Designing an antibody Fv against a putative phage protein

The site posed a problem of mixed chemistry. Its largely helical surface set hydrophobic side chains among small serines and long, charged residues, so a binder had to cover the greasy parts without stranding the polar groups beside them. The target was a putative phage protein, possibly involved in DNA packaging. Every structure here was modelled, and every gain, loss or neutral effect is a computational estimate rather than a measurement.

Target sequence: MITLEEVKTYMRIDSEDDDRKLSSLLFSAVSYMKNAVGSGLDSNDELYKLACCMLVCHWYENAGVTGKEDVLPLGINSIVTQLQGKYGGGTSEPREIK

Starting Fv: VH: DVQLQESGPGLVKPSQSLSLTCTVTGYSISSEAQGNWIRQFPGNKLEWMGYIFYTGYTEYNPSLKSRISITRDTSKNQFFLQLNSVTTEDTATYYCAIQEGDKFYWGQGTLVTVSA VL: DIVLTQSPTIMSVSPGEKVTLTCSASSSYFLAQFYWYQQKPGSSPKVWIYSTSNLASGVPARFSGSGSGTSYSLTISSMEAEDAASYFCLQTTFDFWTFGGGTKLELK

In silico complex, binder last:
């Protein structure tokens, strides 16, 4: 499972000053990924953990943005697509065999 | 099968503390999820009270923040609500719920009446 | 504080009629997620629609959800008896959950 310490290491943050904010952003990242991929997602998957870190970092740097749709980091959609294929969730187009 | 069950006293006197337990089976509360407490008043309005995240981090409804505490015991797969200084306005059905991504698991609810 | 307003509090609808339930938020949030819950008497609330428009498992195809910003709706294309229930909207952010006051949908 992704931890606050792993996120802080990724972001190179060594203080506790923003732990409340980082914890809240981590919750949002976990929720985003589980909604996009589905509940079958392995919480230990390194690609998933990387995506969570990328999302937290993105939102931490862009916390002042209001009223606009968020522009996600370039790699997030690719990671989500790969995880959807691996775990069978999300909005991937279902295939019917006739 | 995921099941959540609320337990605790059904009757509490004003100015005392309300304490409830959510017992979870078929799902580990150490998973990447949040354990929530929600109450439903007479008249059916729902109010989110707060959550505990899998990291141990808590958030509370600002209207309750001065008198609420949510804790957990991962070894018993339980999480808890304490609401201090209750009044008759705290009479409600109390639910525990787990959110993991787009999945929600709700308990059956327990009625707590605050009365002299 | 965010307020979710659902109107009307009670709606009576004949079988086969189209139903539209609305939910208005007092403000919008960047990372907010929107949900609809169905609740029948004696039961806990059940998620009915998640992420604005996605039907939860087992929800009939006659239901749909839409919305953006501060205005959201749940639509039933043709009212059936089993659809009579209370419906609540929910907005979640990383900090808190806000429920709407609910609409009780009754069969006429």
């Amino acid at each position: 499972m992704i931890t606050l310490e792993e996120v802080k290491t990724y972001m190179r943050i060594d203080s506790e000053d923003d732990d409340r904010k980082l914890s809240s952003l981590l919750f949002s990242a976990v929720s985003y990924m589980k909604n996009a991929v589905g509940s079958g997602l392995d919480s230990n998957d390194e690609l998933y953990k990387l995506a969570c870190c990328m999302l937290v970092c993105h939102w931490y740097e862009n916390a002042g943005v209001t009223g606009k749709e968020d522009v996600l980091p370039l790699g997030i959609n690719s990671i989500v697509t790969q995880l959807q294929g691996k775990y069978g969730g999300g909005t991937s187009e279902p295939r019917e065999i006739k | 099968d995921v099941q959540l069950q609320e337990s605790g006293p059904g009757l509490v006197k004003p100015s005392q503390s309300l304490s409830l337990t959510c017992t979870v089976t078929g799902y580990s509360i150490s998973s990447e999820a949040q354990g929530n407490w929600i109450r439903q008043f007479p008249g059916n309005k729902l109010e989110w009270m707060g959550y505990i995240f899998y990291t141990g981090y808590t958030e509370y409804n600002p209207s309750l923040k001065s008198r609420i505490s949510i804790t957990r015991d991962t070894s018993k797969n339980q999480f808890f609500l304490q609401l201090n200084s209750v009044t008759t306005e705290d009479t409600a059905t109390y639910y525990c719920a787990i959110q993991e991504g787009d999945k929600f698991y709700w308990g059956q609810g327990t009625l707590v009446t605050v009365s002299a | 504080d965010i307020v979710l307003t659902q109107s009307p509090t009670i709606m009576s609808v004949s079988p086969g009629e189209k139903v539209t339930l609305t939910c208005s938020a007092s403000s919008s949030y960047f990372l907010a997620q929107f949900y609809w819950y169905q609740q029948k008497p004696g039961s806990s609330p059940k998620v009915w629609i998640y992420s604005t428009s996605n039907l939860a498992s087992g929800v009939p195809a006659r239901f749909s959800g839409s919305g953006s910003g501060t205005s959201y709706s749940l639509t039933i294309s043709s009212m059936e008896a089993e659809d009579a229930a209370s419906y609540f909207c929910l907005q979640t952010t990383f900090d808190f959950w806000t429920f709407g006051g609910g609409t009780k949908l009754e069969l006429k």

Numbering runs sequentially along each chain, not by an antibody scheme. Each design was built on, and compared with, the best so far, called the working design.

1. Heavy-chain E32M was predicted to bind worse. In CDR-H1, E32 had touched target M1 and V30, formed a salt bridge with K34, and hydrogen-bonded to S43, Y48 and the I2 backbone. Methionine offers similar reach without the carboxylate, which probably explains the cost, although the variant could not be placed reliably.

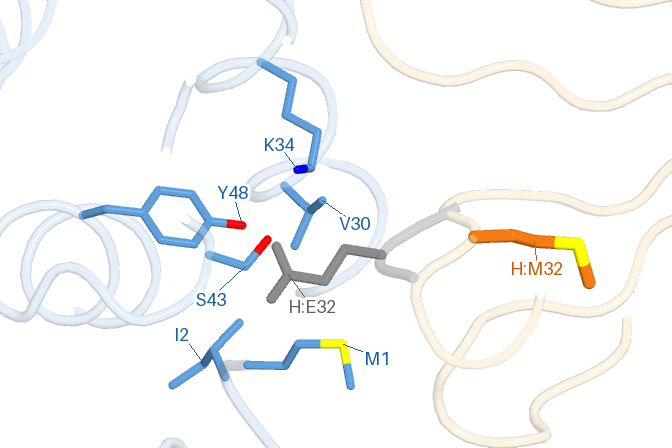
Heavy-chain E32M laid onto the earlier pose near target M1, K34 and Y48, with the old side chain gray, the new one orange and target residues blue. In every panel, a dashed line is a polar contact in that particular model; the text follows the consensus of the predictions, so the two can differ.

2. Heavy-chain G101A came out ahead in the prediction. This CDR-H3 glycine had only grazed target S31, K34 and N35, whereas alanine packed against S31. Heavy-chain Q99 also reached target F27, and heavy-chain D102 gained a hydrogen bond to target N35. The methyl may have filled a small gap and steadied the loop. It entered the working design.

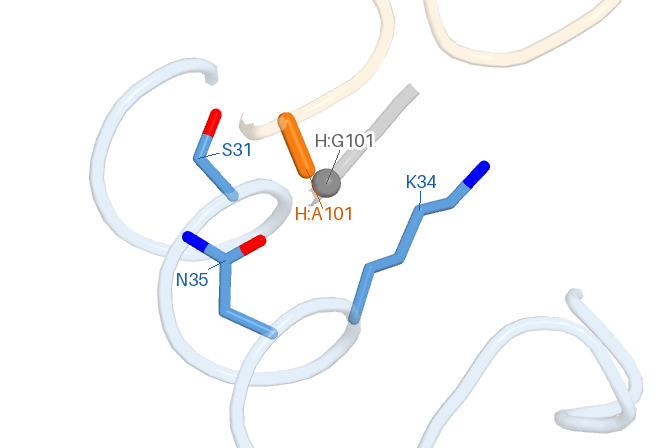
Heavy-chain G101A beside target S31, K34 and N35.

3. Heavy-chain E32F+Q99W was inferior by the score. F32 lay against target M1, L26, F27 and V30 but gave up the glutamate's salt bridge and hydrogen bonds, while W99 touched target F27 as glutamine had. The binder shifted, making some new contacts but pulling heavy-chain Y54 from target M1 and I2. Hydrophobic bulk apparently compensated poorly for the polar network, though either substitution could have been responsible.

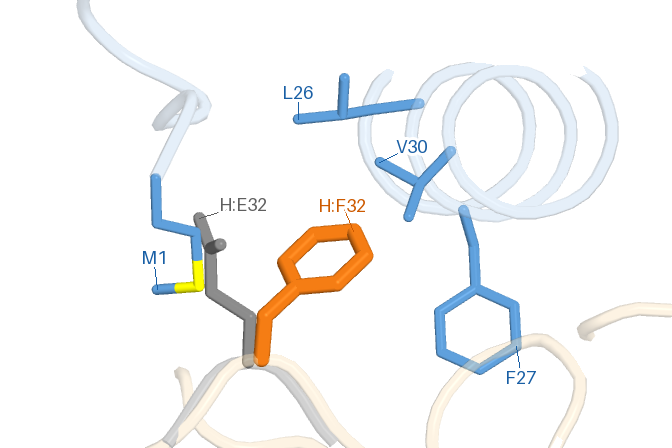
Heavy-chain E32F with target M1, L26, F27 and V30, the old binder laid onto the new pose.

4. Heavy-chain Y57F + light-chain F94Y was predicted to bind better. Without its hydroxyl, the CDR-H2 ring at 57 still rested on target R20 and S23 and now also met D19. In CDR-L3, Y94 kept the phenylalanine's packing and backbone hydrogen bond to target S24. The visible change was at 57, but credit could not be divided. Both were carried forward.

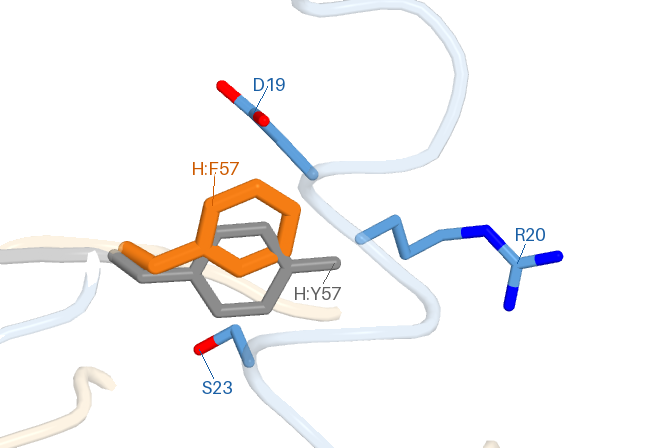
Heavy-chain Y57F beside target D19, R20 and S23.

5. Heavy-chain Q34L was predicted to be damaging. Leucine might seem a natural partner for target F27, yet it merely kept the contact that this CDR-H1 glutamine already made. Meanwhile heavy-chain E32 lost its hydrogen bond to the target I2 backbone, suggesting that glutamine helped position its neighbours.

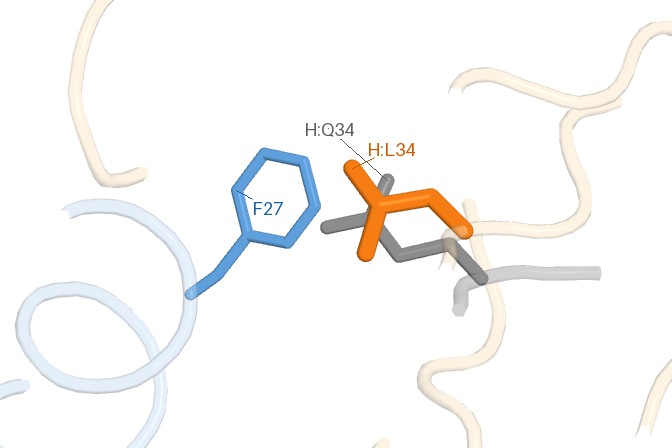
Heavy-chain Q34L beside target F27.

6. Heavy-chain Y54W+A101L came out far behind in the prediction. In CDR-H2, Y54 had packed on target M1 and hydrogen-bonded to the I2 backbone, while heavy-chain A101 had sat against target S31. Both replacements were larger, and tryptophan lacks the hydroxyl. Crowding is plausible, but no dependable pose emerged to show it.

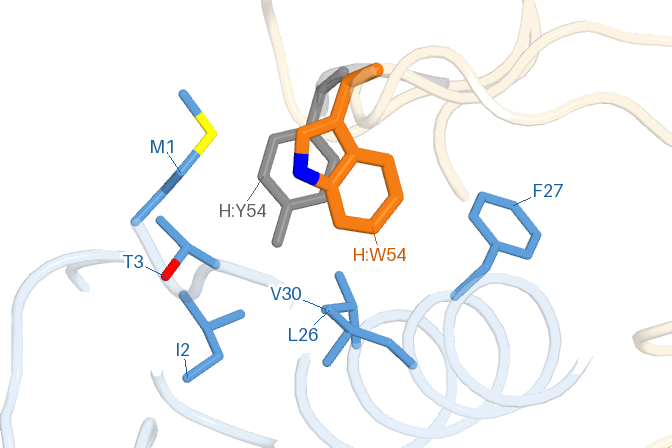
Heavy-chain Y54W near target M1, I2, L26 and F27.

7. Heavy-chain Q34L+Y105L was predicted to bind worse. L34 again met target F27. In CDR-H3, Y105 had made no steady contact, whereas L105, along with heavy-chain V2, reached I97 near the target's C-terminus. That extra packing evidently did not rescue a design that lost hydrogen bonds from heavy-chain E32 and D102 to target I2 and N35, respectively.

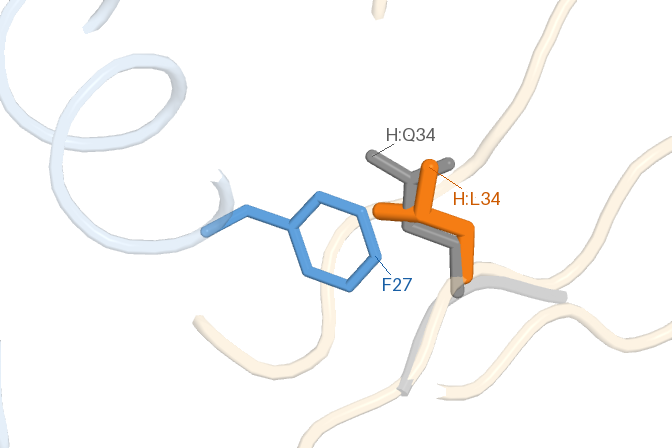
Heavy-chain Q34L next to target F27.

8. Heavy-chain E100D was superior by the score. One methylene shorter, this CDR-H3 acid kept its salt bridge to target K34 but stopped packing against it. Heavy-chain E32 traded its own K34 packing and its bond to target S43 for a backbone hydrogen bond to K34, and light-chain Y94 reached target L25. The shorter acid may have let the lysine settle between its two partners. D100 joined the working design.

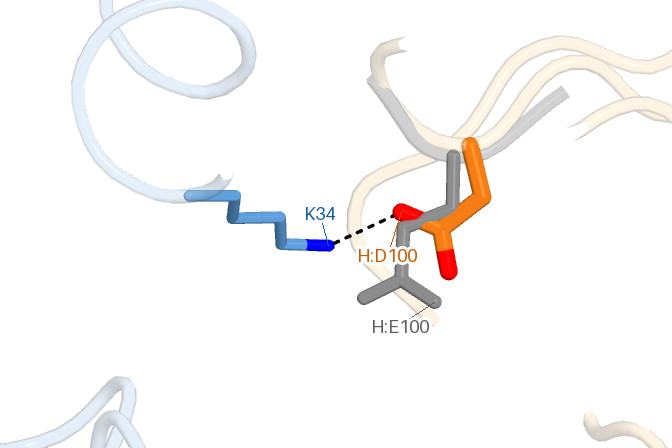
Heavy-chain E100D beside target K34.

9. Heavy-chain Q34L+E59D came out behind in the prediction. L34 stayed on target F27. In CDR-H2, D59 still packed on target R20 and formed a salt bridge with it, but lacked the glutamate's hydrogen bond to target S24. Heavy-chain T55 also lost its bond to target S23. Since Q34L had already been costly alone, the aspartate's effect remained unclear.

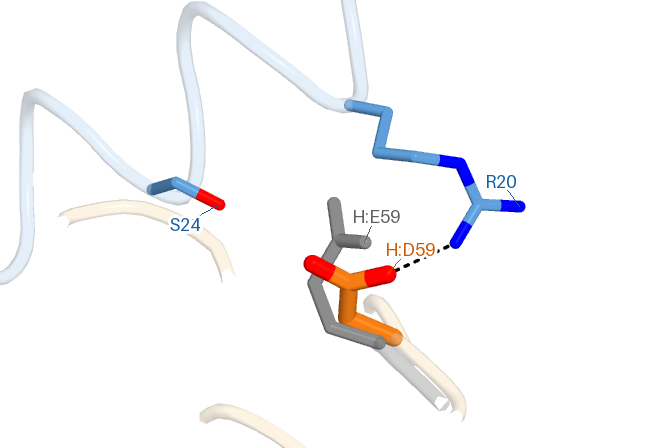
Heavy-chain E59D near target R20 and S24.

10. Heavy-chain Q34L + light-chain F30E was predicted to bind far worse. L34 still touched target F27, but the CDR-L1 glutamate abandoned the phenylalanine's packing on target W59 and D70 and lay against E69. Heavy-chain contacts with target R20, F27 and S31 also vanished. Replacing an aromatic ring with a negative charge beside an acidic loop probably deepened the loss.

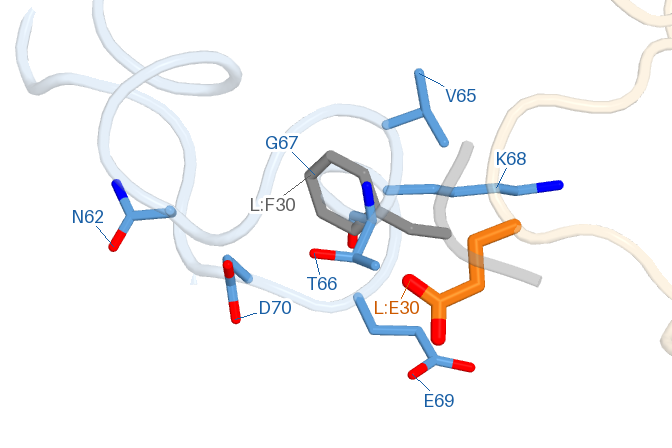
Light-chain F30E near target K68, E69 and D70.

11. Heavy-chain Q34L, alone on the updated working design, was inferior by the score. Packing on target F27 persisted, but heavy-chain E59 lost its bond to target S24, and heavy-chain D102 its packing on target N35. These losses differed from those in design 5, leaving the mechanism uncertain. The milder penalty did implicate light-chain F30E in the large drop of design 10.

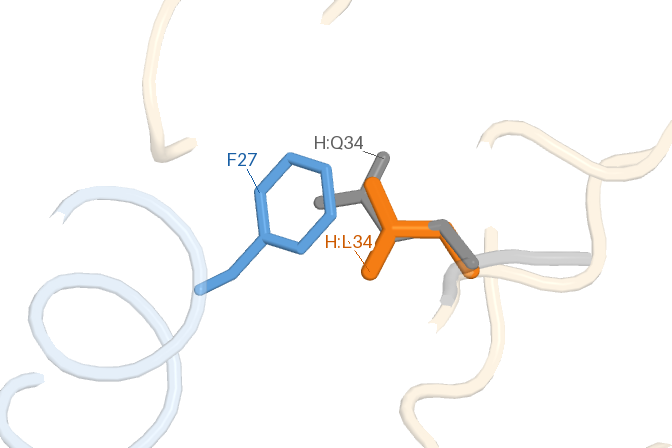
Heavy-chain Q34L against target F27.

12. Light-chain F30Y was predicted to be tolerated, with essentially no change. Tyrosine preserved the packing on target W59 and D70, added V65, and hydrogen-bonded to the N62 backbone. A new hydrogen bond must repay the cost of displacing water, which may explain the lack of gain. The working design kept phenylalanine.

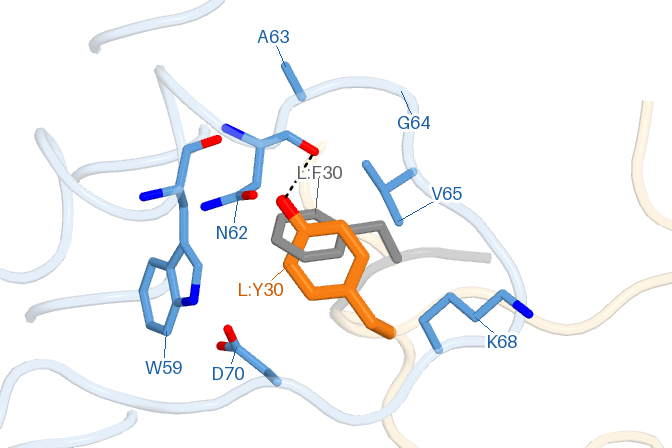
Light-chain F30Y near target W59, N62, V65 and D70.

13. Heavy-chain F53W was predicted to be severely damaging. This CDR-H2 phenylalanine had packed on target S23, L26 and F27, and tryptophan added V30. However, heavy-chain T55 and E59 lost their hydrogen bonds to target S23 and S24, respectively. The larger ring may have pried the loop away from the helix.

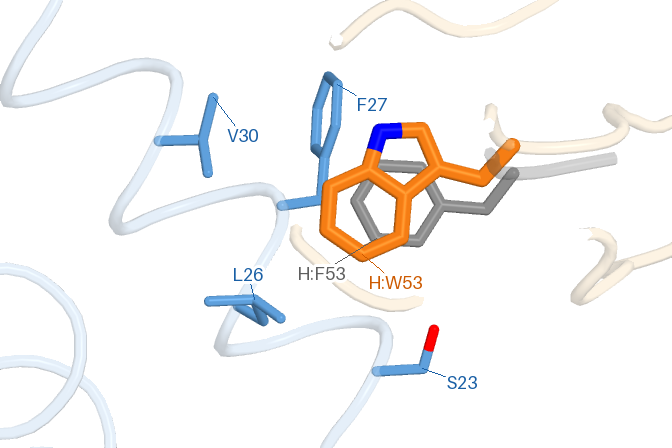
Heavy-chain F53W against target S23, L26, F27 and V30.

14. Heavy-chain F57L was predicted to bind worse. Phenylalanine had spanned target L4, D19, R20 and S23, whereas leucine reached only D19, and heavy-chain E59 lost its bond to target S24. A broad, flat ring seemed to cover this patch better than a branched chain. F57 stayed.

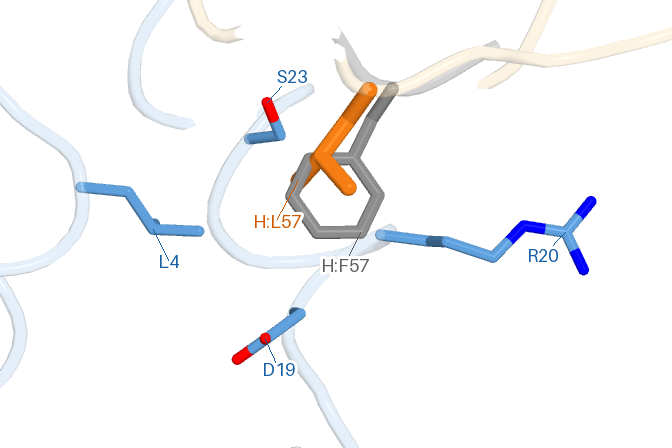
Heavy-chain F57L near target L4, D19, R20 and S23.

15. Heavy-chain Y51F + light-chain Y94P came out ahead in the prediction. F51, in CDR-H2, gave up the tyrosine's hydrogen bond to target S24 and made no steady contact. Light-chain P94 still packed on S24 but lost the backbone hydrogen bond and the contact with target L25. The serine also lost its bond to heavy-chain E59, while gaining one to light-chain D95 and packing from heavy-chain F53. Proline may have stiffened CDR-L3 favorably, but the contacts did not clearly explain the gain, and neither substitution was isolated. Both were kept.

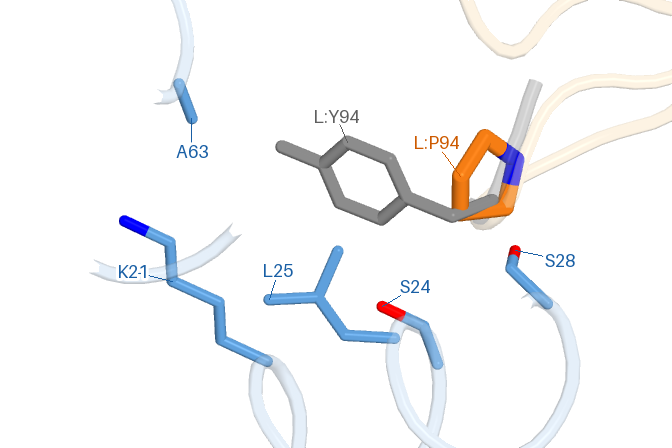
Light-chain Y94P near target S24, L25 and S28.

16. Light-chain F30W+P94T came out about level in the prediction. W30 kept target W59 and exchanged D70 for N62 and A63. T94 only brushed target S24, L25 and S28, where proline had packed on S24. Both may have been neutral, or their effects may have cancelled. Neither was retained.

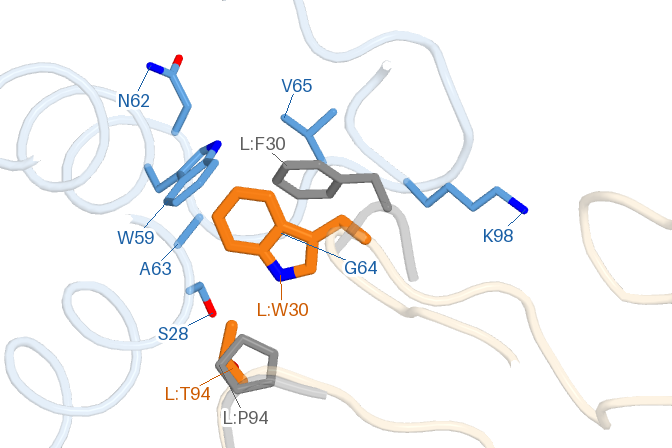
Light-chain F30W+P94T with target S28, W59, N62 and A63.

Design 15 was the best overall, with a confidently modelled interface, and was predicted to bind far better than the start. It carried heavy-chain Y51F+Y57F+E100D+G101A and light-chain F94P.

Final Fv: VH: DVQLQESGPGLVKPSQSLSLTCTVTGYSISSEAQGNWIRQFPGNKLEWMGFIFYTGFTEYNPSLKSRISITRDTSKNQFFLQLNSVTTEDTATYYCAIQDADKFYWGQGTLVTVSA VL: DIVLTQSPTIMSVSPGEKVTLTCSASSSYFLAQFYWYQQKPGSSPKVWIYSTSNLASGVPARFSGSGSGTSYSLTISSMEAEDAASYFCLQTTPDFWTFGGGTKLELK

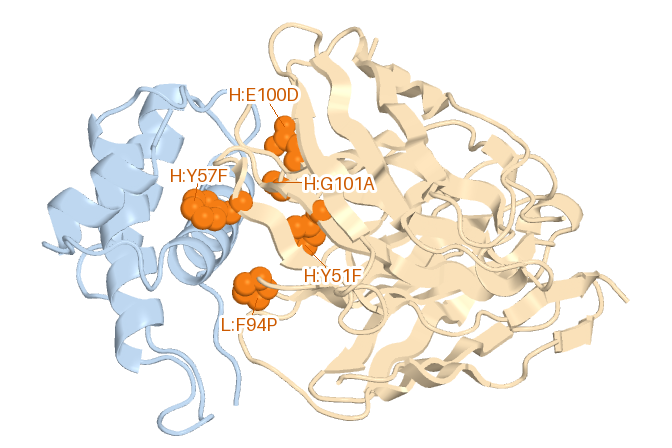
The final complex, with the target pale blue, the binder pale orange and side chains that differ from the start as orange spheres.

For this target, the predictions favored acids around its K34: heavy-chain E32, which also hydrogen-bonded to target I2 and Y48, and the short heavy-chain D100. Beside them, a small heavy-chain A101 fitted against target S31, and heavy-chain D102 bonded to target N35. Along the target's D19 to F27 stretch, they favored heavy-chain F53 and F57 for packing and heavy-chain Q34 against F27, with heavy-chain Y54 holding the target's N-terminus and heavy-chain E59 pairing with target R20. Light-chain 30 suited an aromatic ring against target W59. Heavy-chain F51 and light-chain P94 were supported only as a pair.

The predictions disfavored hydrophobic replacements for heavy-chain E32 or Q34, tryptophan at heavy-chain 53, leucine at heavy-chain 57, enlarging heavy-chain 54 and 101 together, and probably an acid at light-chain 30. Small adjustments that preserved the polar network around target K34 generally fared better than added bulk.